Side-chain substitutions in a minibinder directed at an Actinocatenispora cupin

The target was a cupin from Actinocatenispora, possibly one domain of a larger protein. The site comprised a largely nonpolar stretch near the C-terminus of this sequence and neighbouring strand and loop residues.

Target sequence: MPALSYADAPTVEAHGISARPMAVPSRGSTELAIWYLTVPPHSDPQQHSVDREEVFVVRSGVLSGHIDGAAVAAGPGDALLVPPGVEFAVGNSGDEPAVALVCTSAGVTATVQGAPVTPPWSR

Starting sequence of the 90-residue minibinder: NKRKPLMSEGEREEFKREADALIDEYLKDDPKAQLFAILLSGQVDVLIDEGATIEELREAVAPARIKNPDLYEELMKLLERYHDAGLIAN

Structure prediction before any mutation:
Amino acid sequence: MPALSYADAPTVEAHGISARPMAVPSRGSTELAIWYLTVPPHSDPQQHSVDREEVFVVRSGVLSGHIDGAAVAAGPGDALLVPPGVEFAVGNSGDEPAVALVCTSAGVTATVQGAPVTPPWSR
Amino acid sequence: NKRKPLMSEGEREEFKREADALIDEYLKDDPKAQLFAILLSGQVDVLIDEGATIEELREAVAPARIKNPDLYEELMKLLERYHDAGLIAN
């Protein structure tokens, strides 16, 4: 079982959002999907749900938004917990990038207004 | 488990550019579709670099029909064109 190098992890970027898969099925995990997520300053949150429990552990900056209608904010060292099936929208209203470690189950599917889509960084 | 794309690096970049242009054309002015556009674009990019089969790519594109049927049709036409040219695996 090798160490999964941060330096060797691929980066998946789209529209300012940057994700770096760490422990995901394409890198040998079987049960978990774990990636770093970088959210640029002043990023508008987008409402969606995921079909598996998802946790954001904040490394730097601040994530803020709503989970199941309740306002949330998390700074470095804090975690946000999203239960399966609830709508949430988490973004970055601050002036600095926010970085979080995202942890969920392998095989997670996002739903955006009824349209299922697999986050590319969770594969 | 170690698939190799049939497309060259340049061909994959051209495909990604064409797919992104379609996604942008149909979704850029829909504020409710921006996360979907991001995720779809990224999924297509990853699948193309992995050498995904035509069926895997069709499956990845299928949810676009829910958001914008015209985008879905154009993405399917793009996939079939590259597949017919021998650039996407069966």

The binder's second and third helices lay against target residues Val112 to Arg123, with further contacts at Ala14, His15, Gln46 and His48. Each trial modified the best design so far, termed the template, and was compared with it. All structures and effects were computed, and none was measured experimentally.

The first trial made the substitution Pro63→Phe in the binder's third helix, where the proline rested on target Pro116. With phenylalanine in place, the target was predicted to be engaged far worse than by the template. No reliable bound arrangement emerged, perhaps because the large ring could not fit where the compact proline had been.

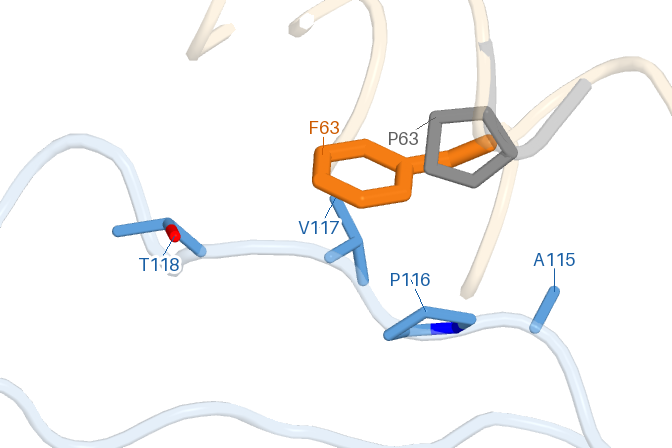
Pro63→Phe, laid onto the template's pose near target Ala115 to Thr118, with the old side chain gray, the new one orange and target residues blue. Here and below, any dashes link polar atoms that lie close in one sampled model; a bond that most other predictions lack is treated as absent in the text.

The second trial combined Ala33→Leu, Phe36→Val, Ile38→Met and Ile66→Asp. On the target, Ala33 had grazed Gln46 and Gln113, Phe36 had covered Val112, Ala115 and Val117, Ile38 had met Ala14 and His15, and Ile66 had met Gly114 and Ala115. Predicted binding afterwards was far weaker. The binder could not be placed with confidence; a smaller side chain at 36 and a charge against nonpolar surface at 66 were both plausible causes.

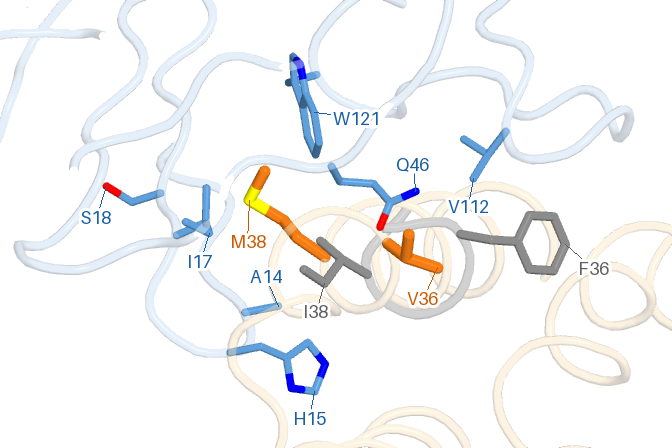
Ile38→Met and Phe36→Val, with target residues including Ala14, His15, Val112 and Trp121.

The third trial made Phe36→Val alone, replacing the second-helix ring that covered target Val112, Ala115 and Val117. Predicted affinity fell steeply, again without a dependable pose. Valine was probably too short to span this hydrophobic patch, and this substitution could by itself have accounted for the preceding result.

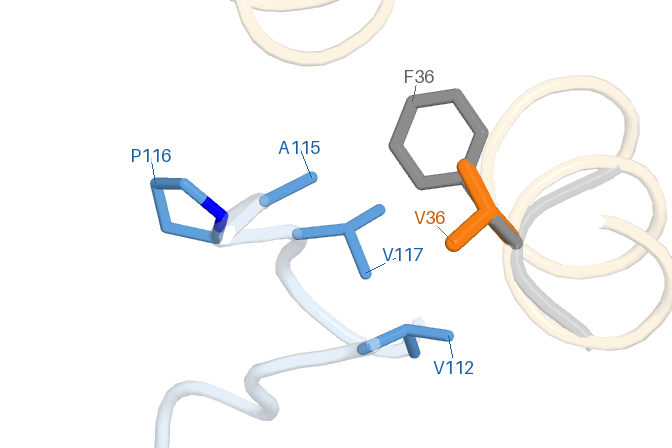
Phe36→Val, laid onto the template's pose, with target Val112, Ala115, Pro116 and Val117.

The fourth trial introduced Gln34→Asn, Leu40→Trp, Gln43→His and Leu47→Gln along the second helix. The original residues only brushed the target: Gln34 at Gln46, Leu40 at Val117, Gln43 at Val117, Thr118 and Pro120, and Leu47 at Arg123. According to the prediction, the binder became much worse at holding the target. No convincing complex formed. Crowding by tryptophan was conceivable, but such marginal contacts did not explain the loss.

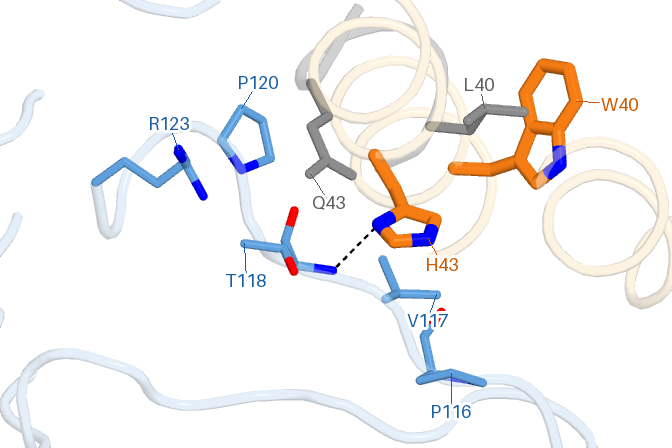
Gln43→His and Leu40→Trp, with target Pro116, Val117, Thr118, Pro120 and Arg123.

The fifth trial paired Lys32→Leu with Ile66→Tyr. The lysine had lain against target Gln113, and the isoleucine against target Gly114 and Ala115. When both were introduced, the modelled complex was far weaker. Its geometry was uncertain; tyrosine may have been too bulky so close to the target backbone, although its effect could not be separated from the leucine's.

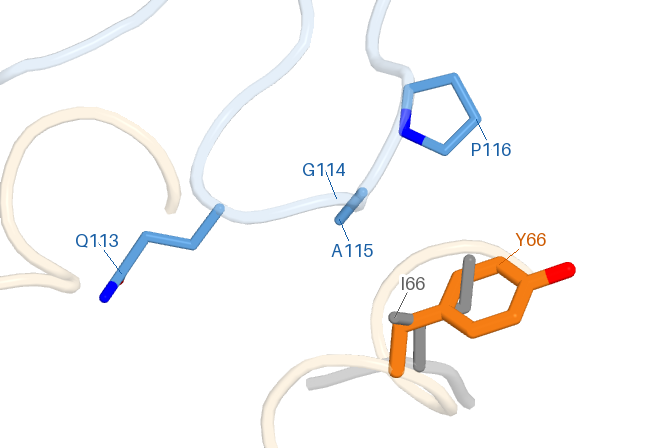
Ile66→Tyr, with target Gln113, Gly114, Ala115 and Pro116.

The sixth trial made Asp20→His and Leu39→Met. Asp20, in the first helix, had no persistent target contact, whereas Leu39, in the second, touched target Val117, Pro119 and Trp121. In terms of predicted binding, the variant was superior to the template and replaced it. Met39 kept those contacts and added target Ala110 and Pro120, while His20 made none that lasted. The longer, flexible methionine probably fitted this nonpolar surface more fully, though it was not tested alone.

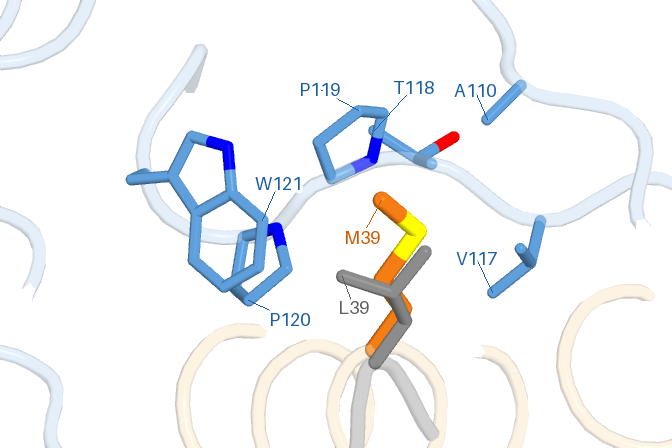
Leu39→Met, with target Ala110 and Val117 to Trp121.

The seventh trial combined Lys32→Gln, at the contact with target Gln113, and Phe36→Tyr, over target Val112, Ala115 and Val117. With these in place, the target was predicted to be engaged about as well as by the template, which was retained. Gln32 added a hydrogen bond to target Gln113, and Tyr36 preserved the phenylalanine's contacts. An aromatic ring apparently sufficed at 36, and the new bond brought no evident net gain.

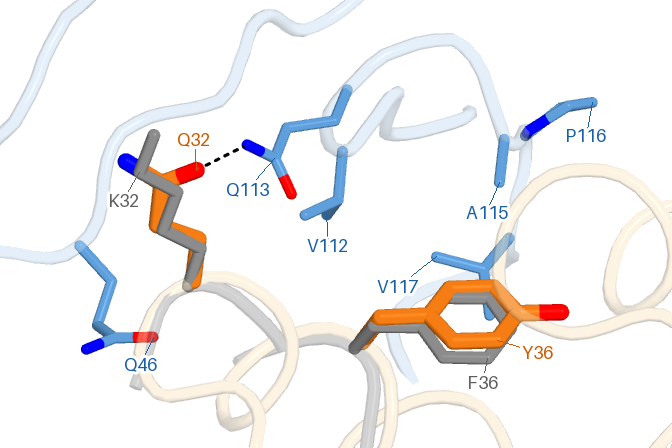
Phe36→Tyr and Lys32→Gln, with target residues including Val112, Gln113, Ala115 and Val117.

The eighth trial made Lys67→Ile in the third helix, where lysine hydrogen-bonded to target Gln113 and leaned on target Ala115. Computed binding after this single substitution was far stronger, and the variant became the template. Ile67 gave up the hydrogen bond and packed against both residues. A branched hydrophobic side chain probably covered this surface better, without the cost of immobilising and partly desolvating a lysine.

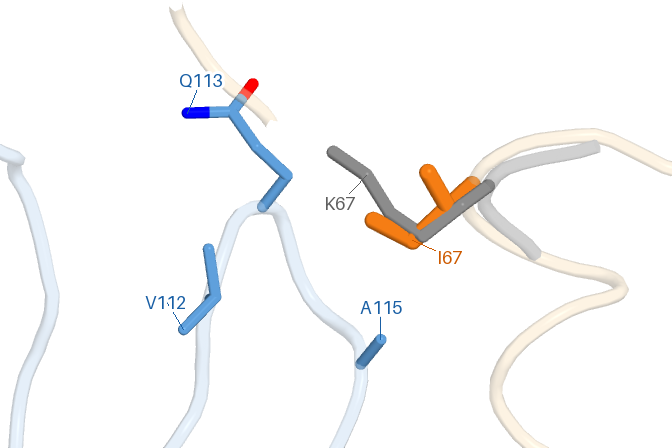
Lys67→Ile, with target Val112, Gln113 and Ala115.

The ninth trial paired Gln43→Lys with Pro63→Val. The glutamine had skimmed target Val117, Thr118 and Pro120, and the proline now sat on target Ala115 and Pro116. Predicted affinity dropped sharply. Lys43 only grazed target Thr118, and Val63 retained only target Pro116. A poorer fit at 63, or a positive charge near target Arg123, could have been responsible.

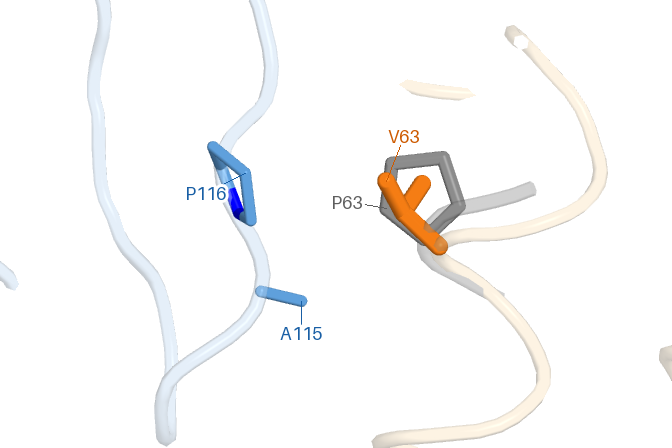
Pro63→Val, with target Ala115 and Pro116.

The tenth trial introduced Lys32→Arg, Gln34→Arg, Met39→Ile and Ile67→Val. On the target, Lys32 had touched Gln113, Gln34 had made a backbone hydrogen bond with Gln46, Met39 had covered Ala110, Val117 and Pro119 to Trp121, and Ile67 had covered Gln113 and Ala115. The prediction made the binder far worse at holding the target. The arginines preserved the existing contacts, but Ile39 reached only target Val117 and Trp121, and Val67 lost target Ala115. Reduced hydrophobic coverage was the likeliest cause, despite a new backbone hydrogen bond between binder Ala33 and target Gln113.

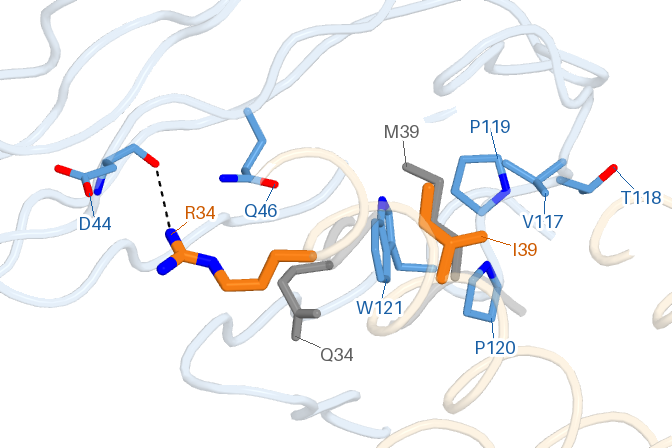
Met39→Ile and Gln34→Arg, with target residues including Gln46, Val117, Pro119, Pro120 and Trp121.

The eleventh trial made Leu35→Ile, Leu47→Ala, Glu50→Asp and Pro63→Arg. Leu35 had packed on target Gln46, His48 and Val112, with a backbone hydrogen bond to the first. Leu47 had brushed target Arg123, Glu50 had formed a salt bridge with it, and Pro63 had met target Ala115 and Pro116. When these were introduced, the predicted complex was much weaker. Ile35 kept its packing but not the hydrogen bond, the shorter Ala47 and Asp50 fell out of steady contact, and Arg63 lost target Ala115. Any of these losses may have contributed.

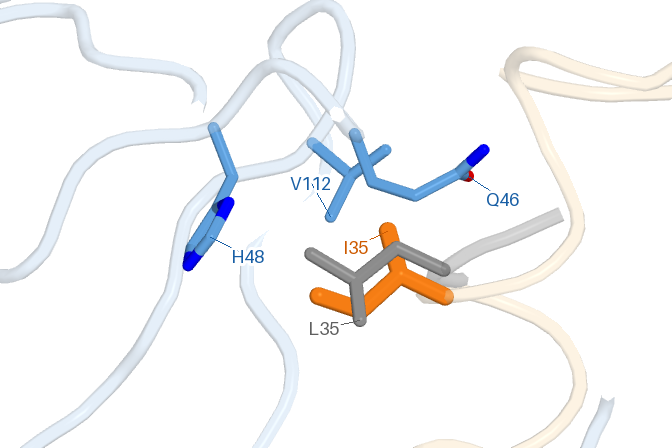
Leu35→Ile, with target Gln46, His48 and Val112.

The twelfth trial combined Phe36→Leu and Pro63→Phe, replacing residues that together covered target Val112 and Ala115 to Val117. In modelled binding, the variant was far inferior to the template. Leu36 reached only target Val112, Phe63 scarcely met target Ala115 and Pro116, and binder Ile66 lost target Gly114. As in the earlier single substitutions, the result suggested that position 36 needed breadth and position 63 compactness.

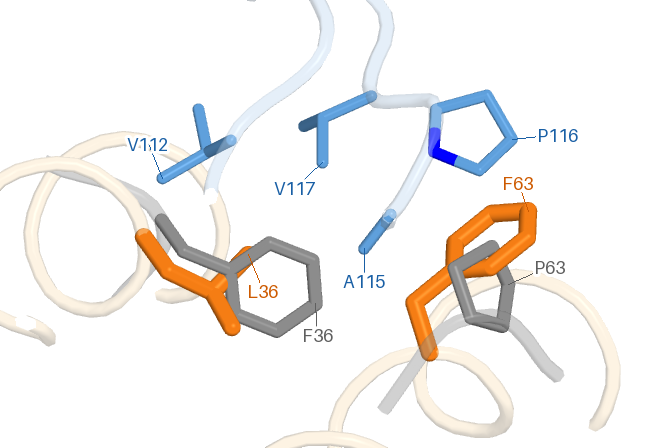
Phe36→Leu and Pro63→Phe, with target Val112, Ala115, Pro116 and Val117.

The thirteenth trial introduced His20→Asp, Pro31→Gly, Gln43→Asn and Val46→Leu. His20 had no steady contact, Pro31 made a backbone hydrogen bond with target Gln46, Gln43 skimmed target Val117, Thr118 and Pro120, and binder Val46 touched target Arg123. With these in place, the target was predicted to be engaged better, and the variant became the template. Asp20 remained uninvolved and Gly31 kept the backbone bond. Asn43 hydrogen-bonded to target Arg123 and the backbone of target Thr118, and both it and Leu46 packed on target Pro120. The shorter amide seemed well placed for these polar partners. Together the gains presumably outweighed the loss of the binder's Glu50 salt bridge and of its Pro63 contact with target Ala115.

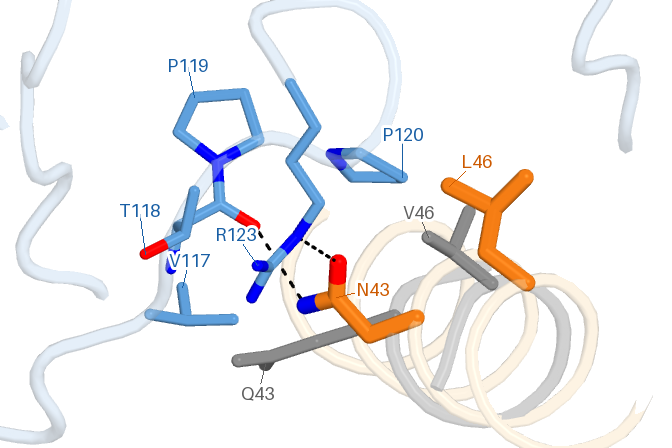
Gln43→Asn and Val46→Leu, with target Val117 to Pro120 and Arg123.

The fourteenth trial paired Asn43→Met with His83→Arg. The asparagine had bonded to target Thr118 and Arg123 and touched target Pro120, while the fourth-helix histidine had no lasting contact. Binding afterwards was predicted to be weaker. Met43 packed against the same residues without hydrogen bonding, Arg83 made no steady contact, and binder Gln34 lost its bond to target Gln46. Although the binder's Glu50 salt bridge returned, nonpolar contact at 43 apparently could not replace the amide's bonds.

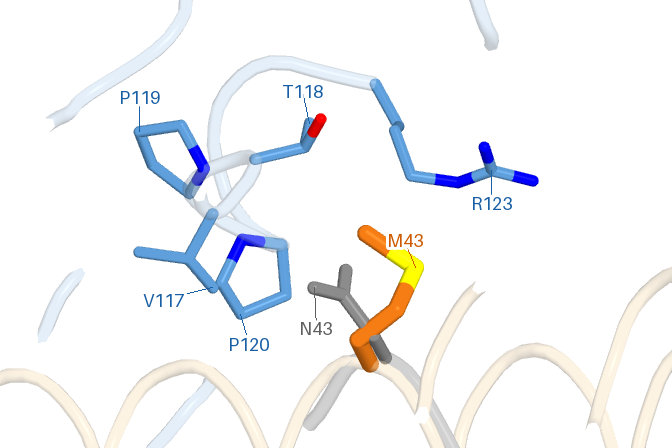
Asn43→Met, with target Val117 to Pro120 and Arg123.

The fifteenth trial made Phe36→Tyr, Leu40→Phe, Gly42→Glu and Leu46→Ala. On the target, Phe36 had covered Val112, Ala115 and Val117, Leu40 had brushed Val117, Gly42 had brushed Pro120, and Leu46 had packed on that proline. Predicted affinity went down. Contacts at 36 and 40 were unchanged and Glu42 reached target Val12 and Pro120, but Ala46 and Asn43 both lost target Pro120, and binder Ile38 lost target Trp121. Since Tyr36 had been tolerated earlier, disturbed packing around target Pro120 was the more probable cause.

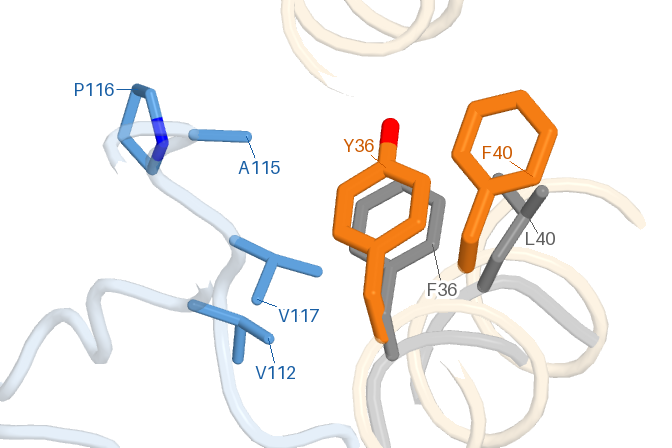
Phe36→Tyr and Leu40→Phe, with target Val112, Ala115, Pro116 and Val117.

The sixteenth trial introduced Gly31→Lys, Lys32→Phe, Gln34→Asn and Phe36→Met. Gly31 and Gln34 had made backbone hydrogen bonds with target Gln46, Lys32 had touched target Gln113, and Phe36 had covered target Val112, Ala115 and Val117. According to the prediction, the binder held the target far less well. Lys31 kept its bond, but Phe32 made only glancing contacts, Asn34 exchanged its bond for contact with target His15, and Met36 missed target Ala115. Binder residues 63, 66 and 67 also lost contacts, suggesting that the third helix had shifted, possibly for want of the ring at 36.

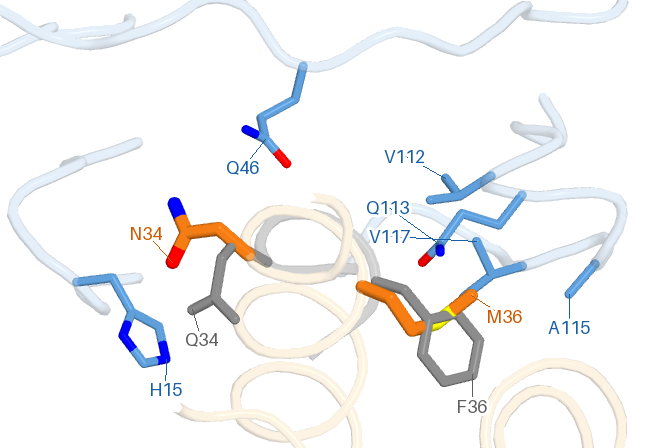
Phe36→Met and Gln34→Asn, with target residues including His15, Gln46, Val112, Ala115 and Val117.

The seventeenth trial combined Gln34→Lys, Asn43→Ser, Leu46→Val and Asp84→Asn. Gln34 had bonded to target Gln46, Asn43 to target Thr118 and Arg123, and both Asn43 and Leu46 had touched target Pro120; Asp84 had no steady contact. When these were introduced, the computed complex was weaker. Backbone bonds from binder residues 34 and 35 to target Gln46 disappeared, Ser43 retained only the bond to target Thr118, and binder Val46 merely grazed target Pro120 and Arg123. Asn84 remained uninvolved. The smaller side chains at 43 and 46 probably lacked the necessary reach.

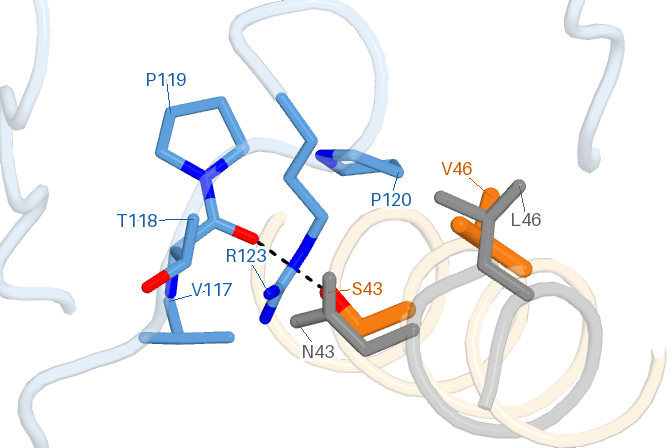
Asn43→Ser and Leu46→Val, with target Val117 to Pro120 and Arg123.

The best design was therefore that of the thirteenth trial, carrying Pro31→Gly, Leu39→Met, Gln43→Asn, Val46→Leu and Lys67→Ile. Its interface was modelled with confidence, and its predicted binding was far better than that of the starting design.

Final sequence: NKRKPLMSEGEREEFKREADALIDEYLKDDGKAQLFAIMLSGNVDLLIDEGATIEELREAVAPARIINPDLYEELMKLLERYHDAGLIAN

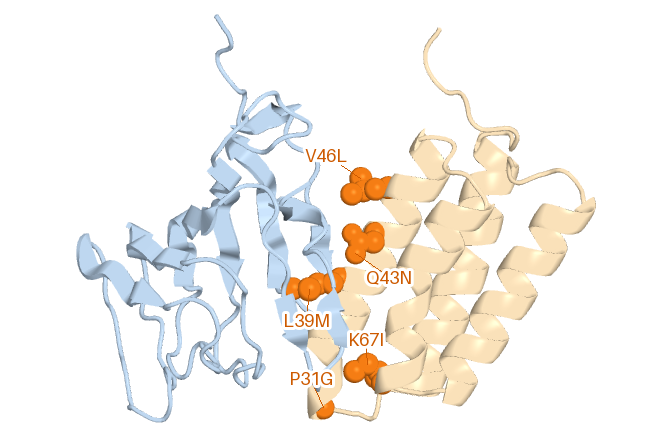
The whole final complex, with the target pale blue, the binder pale orange and side chains that differ from the start as orange spheres.

Overall, the predictions favored closely fitted hydrophobic coverage of the target's C-terminal stretch. In the binder, this meant an aromatic ring at 36 over target Val112, Ala115 and Val117, a flexible methionine at 39 reaching target Ala110 and Pro119 to Trp121, and leucine at 46 on target Pro120. In the third helix, they favored proline at 63 against target Pro116 and isoleucines at 66 and 67 along target Gln113 to Ala115. Polar contacts were favored where asparagine at 43 linked target Thr118 and Arg123, and where binder residues 31, 34 and 35 made backbone hydrogen bonds with target Gln46.

The evidence was most direct for positions 36, 63 and 67, which were each varied alone. The predictions argued against non-aromatic residues at 36, bulk at 63 and lysine at 67 and, less directly, against shorter side chains at 39, 46 and 67 or loss of the amide at 43.